User: The target is acyl carrier protein from Halobacillus, possibly a single domain of it.

Target sequence: MADVFDFDQFKSKKEMKKVTKENIVYEIFLSTVTYVQRHSVVYYDNPLEYITTDTSLYDLFKGDHTSFFTAFEELIQYWNIDIDLKETLPADQEFDRFSTIGDVCMFIERRVDGSNA

Starting minibinder: SLRSIKDQVEKLADNPENPAHIGFAAYLALRARAQGDLEYLRSARRILIRAAELADASDDVSDELKERFNKALDKVEERIDALQ

Here is the predicted structure of the unmutated complex.
């Protein structure tokens, strides 16, 4: 329902800004897409138009474990996550451990929440 | 530097018709399933409603992107209906 001062539009825009600023998922998703795209074999000029949490990491990297390992390493450095990379991403199991963009996002989220640090 | 991701989030918050909001809604839907919390789906719905409204009003947004916002919204609404 609209009002005289377009009050509903102001409320919707303000609510949108609050949800996006207070919801760490935007930063986690953007950082994941950013670092994955820096190293992935599949390149998009506009990656956010095509990549969602369901997007396959194996498909993006064309099975290149080394490039994914590098992307993952840079991403956890961005978040200051201190882990044993070889234990987290054992050789030849990288895409078994992390199948989708969403799997990486959830991994980061658990560690920035501090519940599993 | 490339690590000013927080600055990019600020810009996205000011640009609700950005296609990144589709991916964010998908992430919130993932959290809803993982944590059993319908409020993540309702948040995704609110984001997509606003994004779709602004995209429909914009001359700079392609018809294809407008349709993607509307399809993403339909998927979220179907998931909410299925869980209620």
């Amino acid at each position: 329902m609209a009002d005289v001062f377009d009050f509903d539009q102001f409320k919707s825009k303000k609510e949108m800004k609050k949800v996006t600023k207070e919801n760490i998922v935007y930063e986690i998703f953007l950082s994941t897409v950013t670092y994955v795209q820096r190293h992935s074999v599949v390149y998009y000029d506009n990656p956010l138009e095509y990549i969602t949490t369901d997007t396959s990491l194996y498909d993006l990297f064309k099975g290149d474990h080394t490039s994914f390992f590098t992307a993952f390493e840079e991403l956890i450095q961005y978040w200051n996550i201190d882990i044993d990379l070889k234990e987290t991403l054992p050789a030849d199991q990288e895409f078994d451990r992390f199948s989708t963009i969403g799997d990486v996002c959830m991994f980061i989220e658990r560690r920035v929440d501090g519940s599993n640090a | 530097s490339l690590r000013s991701i927080k600055d990019q989030v600020e810009k996205l918050a000011d640009n609700p018709e950005n296609p990144a909001h589709i991916g964010f809604a998908a992430y919130l839907a993932l959290r809803a399933r993982a944590q059993g919390d319908l409020e993540y789906l309702r948040s995704a719905r609110r984001i997509l409603i606003r994004a779709a409204e602004l995209a429909d009003a914009s001359d700079d947004v392609s018809d294809e992107l407008k349709e993607r916002f509307n399809k993403a919204l339909d998927k979220v609404e179907e998931r909410i209906d299925a869980l209620q």

Advisor: All structures and binding outcomes here come from computation, and none has been measured.

User: What does L2D+R3Y+L28I do to the binder?

Advisor: The predicted effect is strongly negative, and the model cannot place the variant with confidence. Binder L2 and R3, in helix 1, have no stable target contacts to begin with, and L28, in helix 2, only grazes target N23 and V25. Those contacts do not explain the decline, so the starting design remains the baseline.

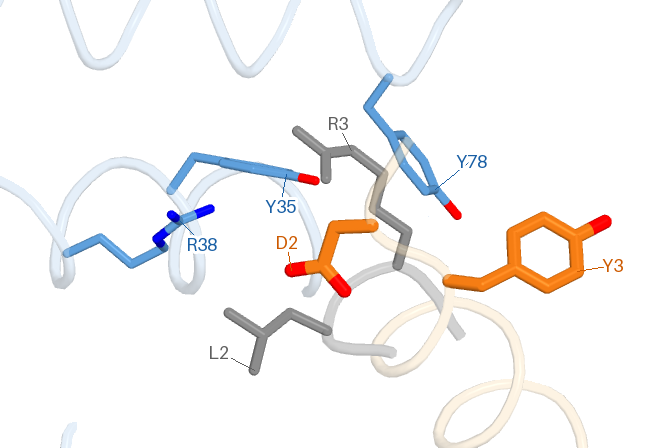
L2D and R3Y are overlaid on the earlier pose near target Y35, R38 and Y78, with old side chains gray, new ones orange and target residues blue. These views use one predicted model apiece and draw its polar contacts as dashes; the description keeps to bonds found in a majority of the models.

User: What about I5F+V9I+R79K?

Advisor: Computed binding is about unchanged, so the baseline stays. In helix 1, F5 keeps the contacts of I5 with target S31, T34 and Y78, while trading target E27 for L30. I9 still lies against target Y26 and E27 and adds T20, and position 79 stays off the interface. This surface seems to accept the larger hydrophobic side chains without rewarding them.

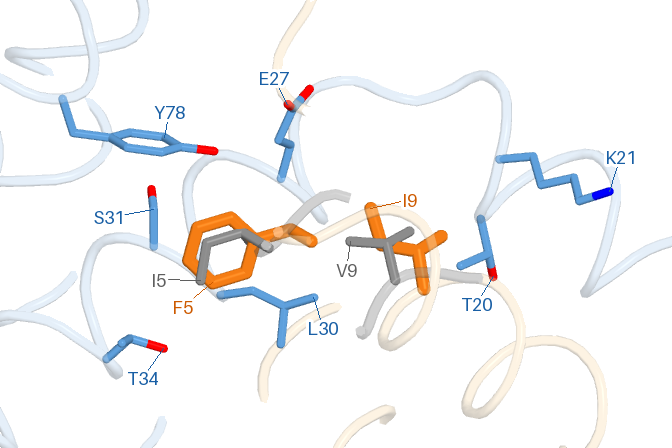
I5F and V9I are shown with target T20, E27, L30, S31, T34 and Y78.

User: How does R3M+F24L+Y27N fare?

Advisor: It is far less likely to bind, by the model, and has no reliable pose, so it is dropped. In the baseline's helix 2, F24 rests on target Y26, F29 and L30. Binder Y27 lies against target V25, I28, F29, T53 and C105, and hydrogen bonds to E109 and the C105 backbone. Asparagine is too short to span all that, a plausible cause, though the other substitutions may contribute.

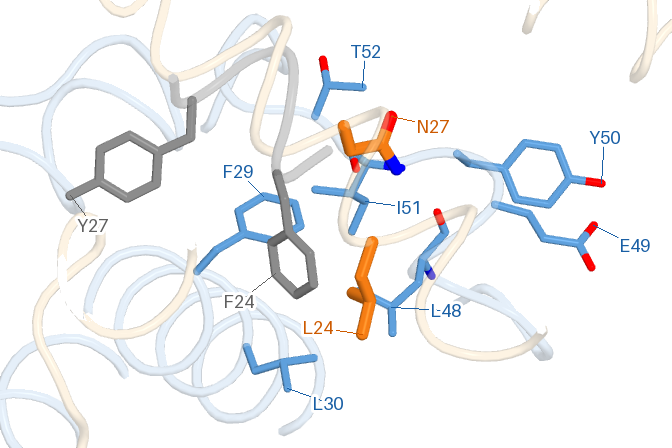
Y27N and F24L are overlaid on the earlier pose near target F29, L30 and L48 to T52.

User: And I5V+P19M+L28V?

Advisor: Computed binding goes down sharply, with no dependable pose, and the baseline holds. Valine shortens binder I5, which touches target E27, S31, T34 and Y78. Methionine replaces the rigid P19, which sits early in helix 2 against target L48 and E49. Either could unsettle the fit, as could a β-branched valine at 28 within a helix.

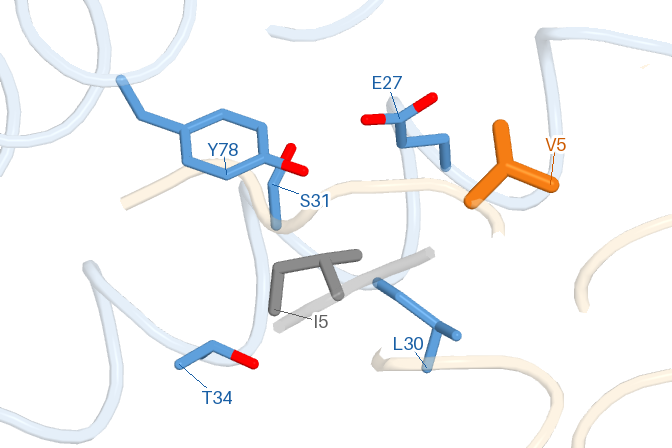
I5V is overlaid on the earlier pose beside target E27, L30, S31, T34 and Y78.

User: What happens with F24V+R31K+L65F?

Advisor: This variant is expected to be a much stronger binder and becomes the baseline. Binder V24 keeps target Y26 and F29 but gives up L30. K31 preserves the arginine's salt bridge to target E109 and its contact with V25, and adds M106. F65, in helix 4, has no stable target contact, just like the leucine. A smaller residue at 24 may let helix 2 settle better, but the modest contact changes do not single out a cause.

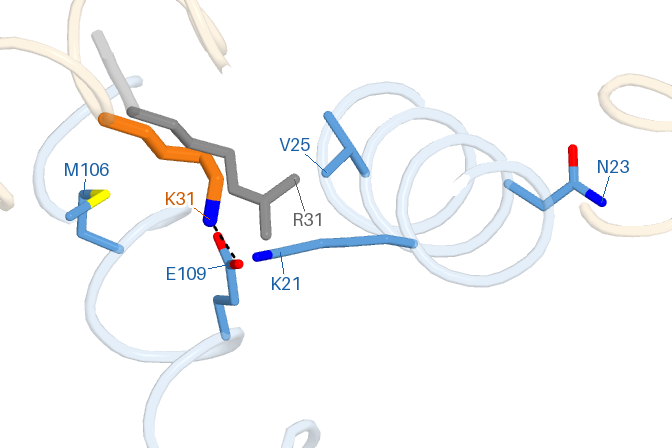
R31K is shown with target V25, M106 and E109.

User: What comes of D7R+A34D+R68N?

Advisor: The predicted effect is very negative, so these are not kept. Binder R7 and D34 gain salt bridges to target E22 and R110, and N68 touches target T52 where the arginine hydrogen bonded to the E49 backbone. But the pose shifts: binder I5 loses target S31 and Y78, and binder D60 ends up near target E49. Lost packing and repulsion between the two acids may outweigh the new charge pairs.

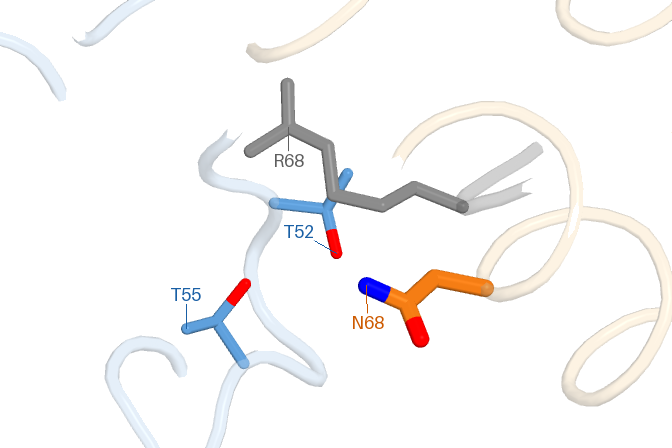
R68N is shown near target T52 and T55, with the old binder overlaid on the new pose.

User: And R50K+D60S+R68N?

Advisor: Computed binding goes up, and this becomes the baseline. The pose shifts, with N68 hydrogen bonding to target T55 in place of the arginine's bond to the E49 backbone. Loop residue S60 now touches target E49, binder S62 forms a backbone hydrogen bond with that residue, and binder R33 pairs with target D54. Position 50 makes no stable contact before or after. Since R68N also appears in the previous variant, removing the charge at 60 may be what lets the loop approach the acidic target, though nothing isolates it.

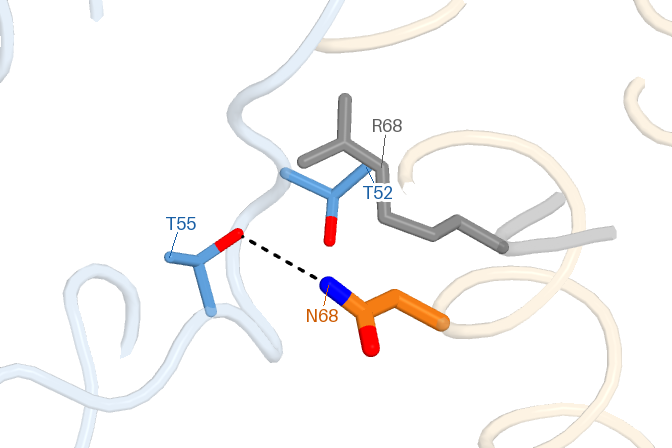
R68N appears beside target T52 and T55, with the old binder placed on the new pose.

User: What does L2M+R33Y+S60N do?

Advisor: It is less likely to bind, by the model, and is set aside. Binder L2 touches target Y78 in the baseline, but M2 does not. Y33 has no positive charge to maintain the salt bridge with target D54, and N60 only brushes target E49. Each substitution gives up a contact, so the cost may be shared.

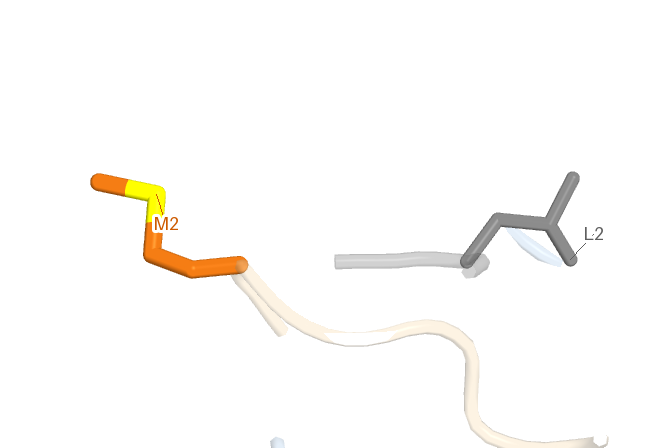
L2M is shown with the old binder overlaid on the new pose and no target residue near enough to draw.

User: How about I5L+F65Y+K75I?

Advisor: A much weaker binder is expected, so the baseline stands. As the pose shifts, L5 keeps target S31 and gains L30, but loses T34 and Y78. Binder F65 lies against target E49, Y50 and T52 in the baseline, whereas Y65 retains only E49, to which it hydrogen bonds. That bond may be a poor trade for broad ring packing. Position 75 stays out of contact.

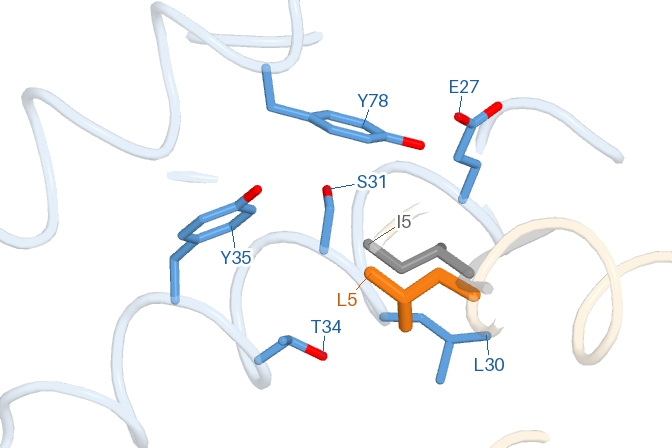
I5L is shown with target E27, L30, S31, T34, Y35 and Y78.

User: What is the result of I5L+Y27F+A72M?

Advisor: Computed binding falls steeply, and the variant is discarded. F27 occupies much the same site as the tyrosine, but without a hydroxyl it loses the hydrogen bonds to target E109 and the C105 backbone. That suggests the site needs polar anchoring as well as a ring. However, L5 also keeps only target T34, and M72 loses the alanine's faint contact with target D54.

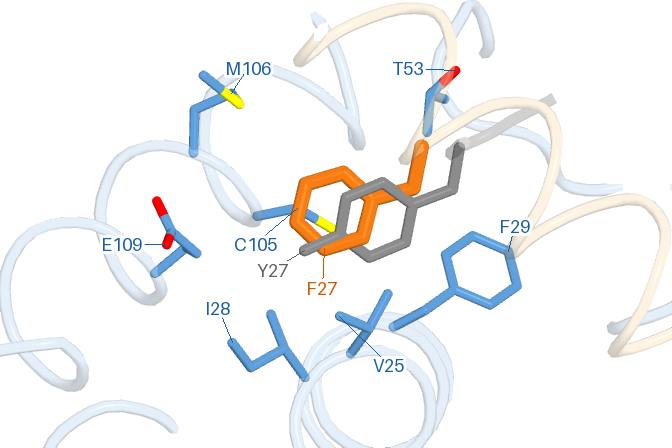
Y27F is shown among target V25, I28, F29, T53, C105, M106 and E109.

User: And L2I+H21Y+F65Y?

Advisor: The model finds it much less likely to bind and gives no trustworthy pose, so nothing carries forward. Binder H21, in helix 2, both touches and hydrogen bonds to target Y26, and a longer tyrosine may not fit that geometry. The other substitutions alter residues that rest on target Y78 and on E49, Y50 and T52, so the cause is unresolved.

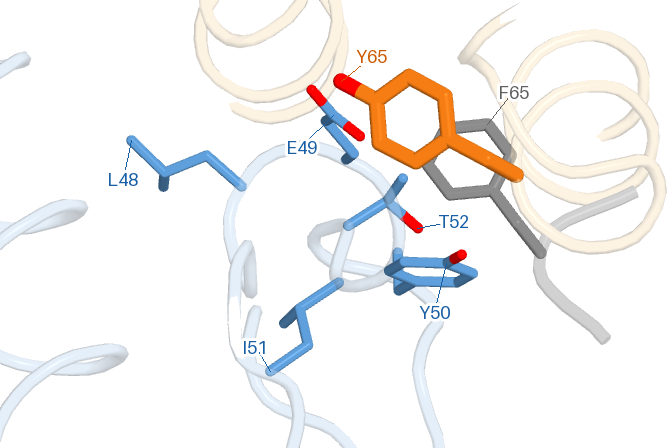
F65Y is shown beside target L48, E49, Y50, I51 and T52.

User: What about S62V+E64M+A72E?

Advisor: The predicted effect is strongly negative, leaving the baseline in place. Binder S62 hydrogen bonds to the target E49 backbone and touches Y50, while V62 only skims E49. M64 reaches target Y50 but loses the glutamate's hydrogen bond to Y44, and E72 makes no stable contact. This stretch appears to favor polar partners over added hydrophobic surface.

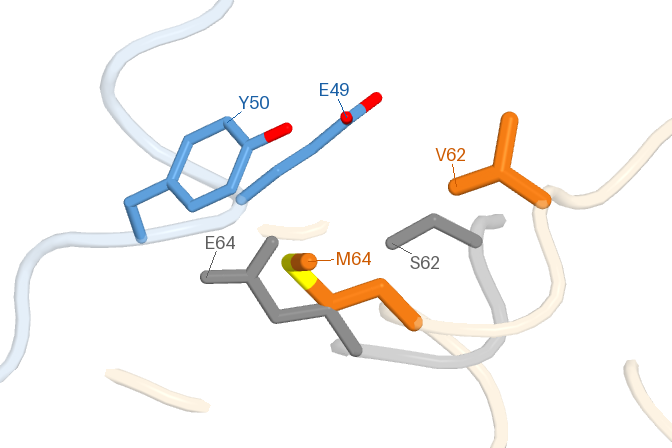
S62V and E64M are shown near target E49 and Y50, with the old binder overlaid on the new pose.

User: How does H21R+Y27H+K31R do?

Advisor: It is expected to be a far weaker binder, cannot be placed reliably and is not adopted. R31 restores a residue that already paired with target E109 in the starting design, so suspicion falls more on the others. R21 may disrupt the hydrogen bond to target Y26, and H27 is probably too short to reach target C105 and E109 as tyrosine does.

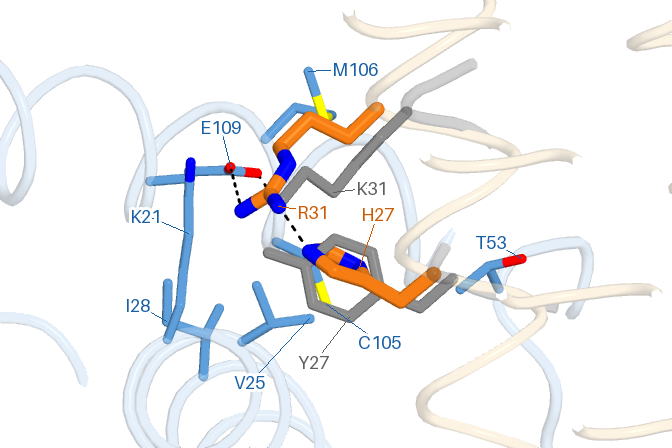
Y27H and K31R are shown with target V25, I28, T53, C105, M106 and E109.

User: What happens with L2I+F65M+A72K?

Advisor: Computed binding goes down a long way, and the baseline is retained. I2 still touches target Y78, but M65 keeps only target E49 and T52, losing Y50. K72 gains a salt bridge to target D54 while binder R33 loses its own, and the backbone bond between binder S62 and target E49 disappears. A flexible methionine may brace this region less well than phenylalanine.

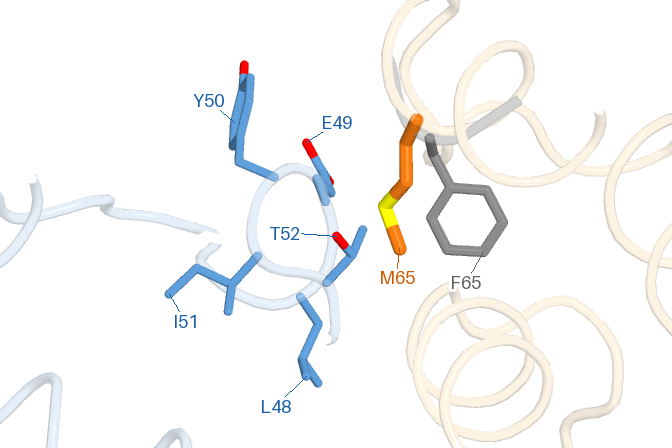
F65M is shown near target L48 to T52, with the old binder overlaid on the new pose.

User: And L12M+L28N+E64M?

Advisor: By the model it is far less likely to bind, so it is dropped. In helix 1, M12 keeps target L30 but loses the leucine's contact with Y26. N28 grazes target V25 much as the leucine does, and M64 again forfeits the hydrogen bond to target Y44. These losses may matter more than a new salt bridge between binder K75 and target D54.

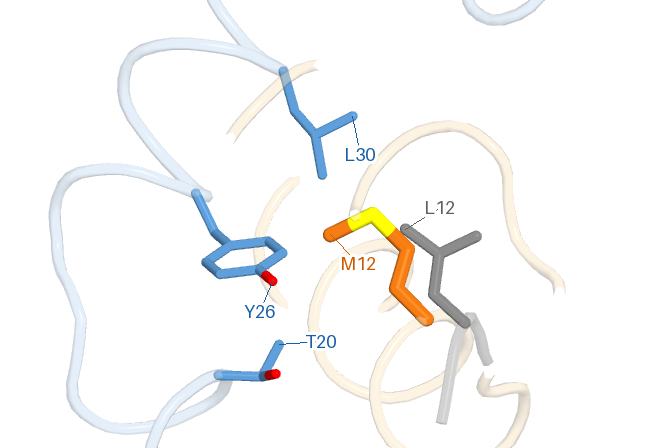
L12M is shown with target T20, Y26 and L30.

User: What does L30F+S62N+E64R give?

Advisor: The predicted effect is heavily negative, and the baseline stays. Binder F30 keeps the leucine's contacts with target G102 and M106 and adds T53, D54 and D103, but binder Y27 loses target I28 and F29, perhaps displaced by the extra bulk. N62 loses the hydrogen bonds to the target E49 backbone, and R64 touches target Y50 instead of bonding to Y44.

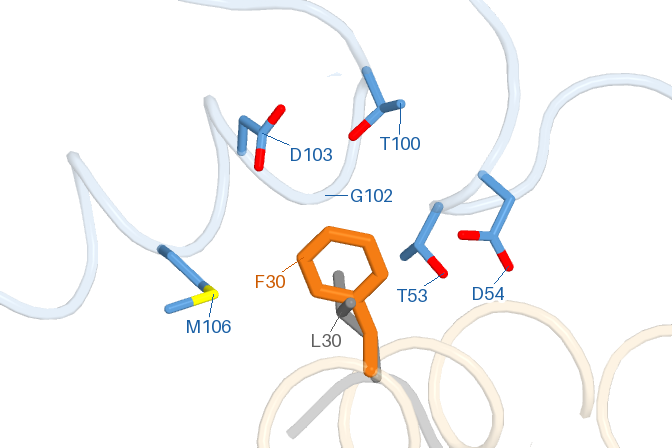
L30F is shown among target T53, D54, G102, D103 and M106.

User: How about K6E+S60T+V61L?

Advisor: A weaker binder is expected, so these are not kept. Binder K6 touches target E27, whereas E6 does not, plausibly because like charges repel. L61 gains a firmer contact with target E49 as T60 loosens its own. The pose also shifts, taking binder L2 and I5 away from target Y78.

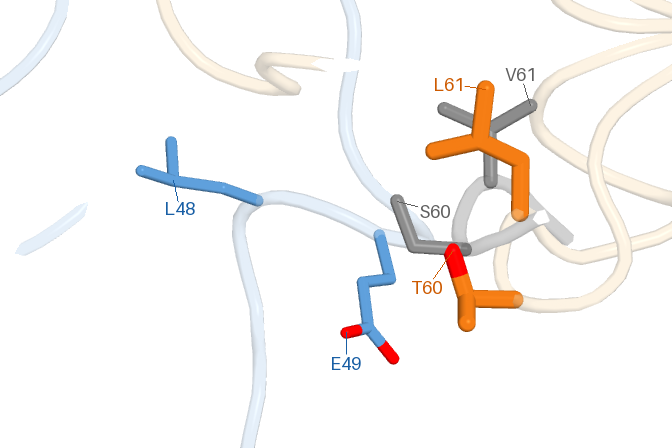
V61L and S60T are shown beside target L48 and E49.

User: Which design is best overall, and what does this target want?

Advisor: The best carries F24V+R31K+L65F and R50K+D60S+R68N. It has a confidently modelled interface and is predicted to bind far better than the start.

Its sequence is: SLRSIKDQVEKLADNPENPAHIGVAAYLALKARAQGDLEYLRSARRILIKAAELADASDSVSDEFKENFNKALDKVEERIDALQ

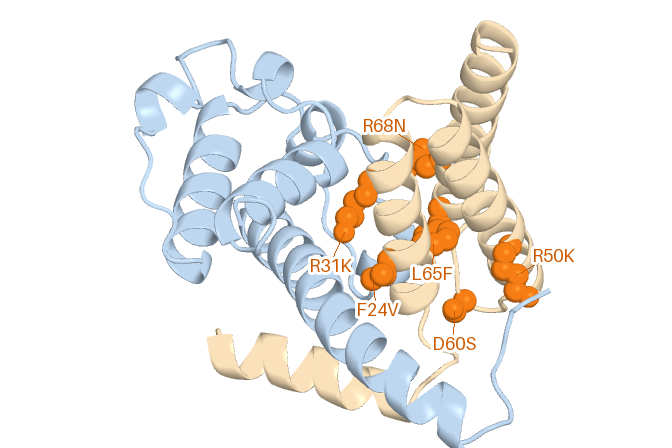
The whole final complex is shown with the target pale blue, the binder pale orange and side chains that differ from the start as orange spheres.

Because substitutions come in groups, preferences at single positions are inferences. The predictions favor a helix 2 built around binder Y27, with its ring against target V25, I28 and F29 and hydrogen bonds to C105 and E109. Around it, they favor binder H21 bonding to target Y26, compact hydrophobic residues at 24 and 30, and positive charges at 31 and 33 for target E109 and D54.

In helix 1, they favor hydrophobic residues at 2, 5, 9 and 12 across target Y26, L30, T34 and Y78, with K6 beside target E27. Along the target's Y44 to T55 stretch, they favor small, uncharged serines at binder 60 and 62, a phenylalanine at 65, and hydrogen bonding from E64 and N68.

The predictions argue against replacing binder Y27, placing acids near target E27 or E49, and giving up established hydrogen bonds or packing for extra bulk or a new salt bridge.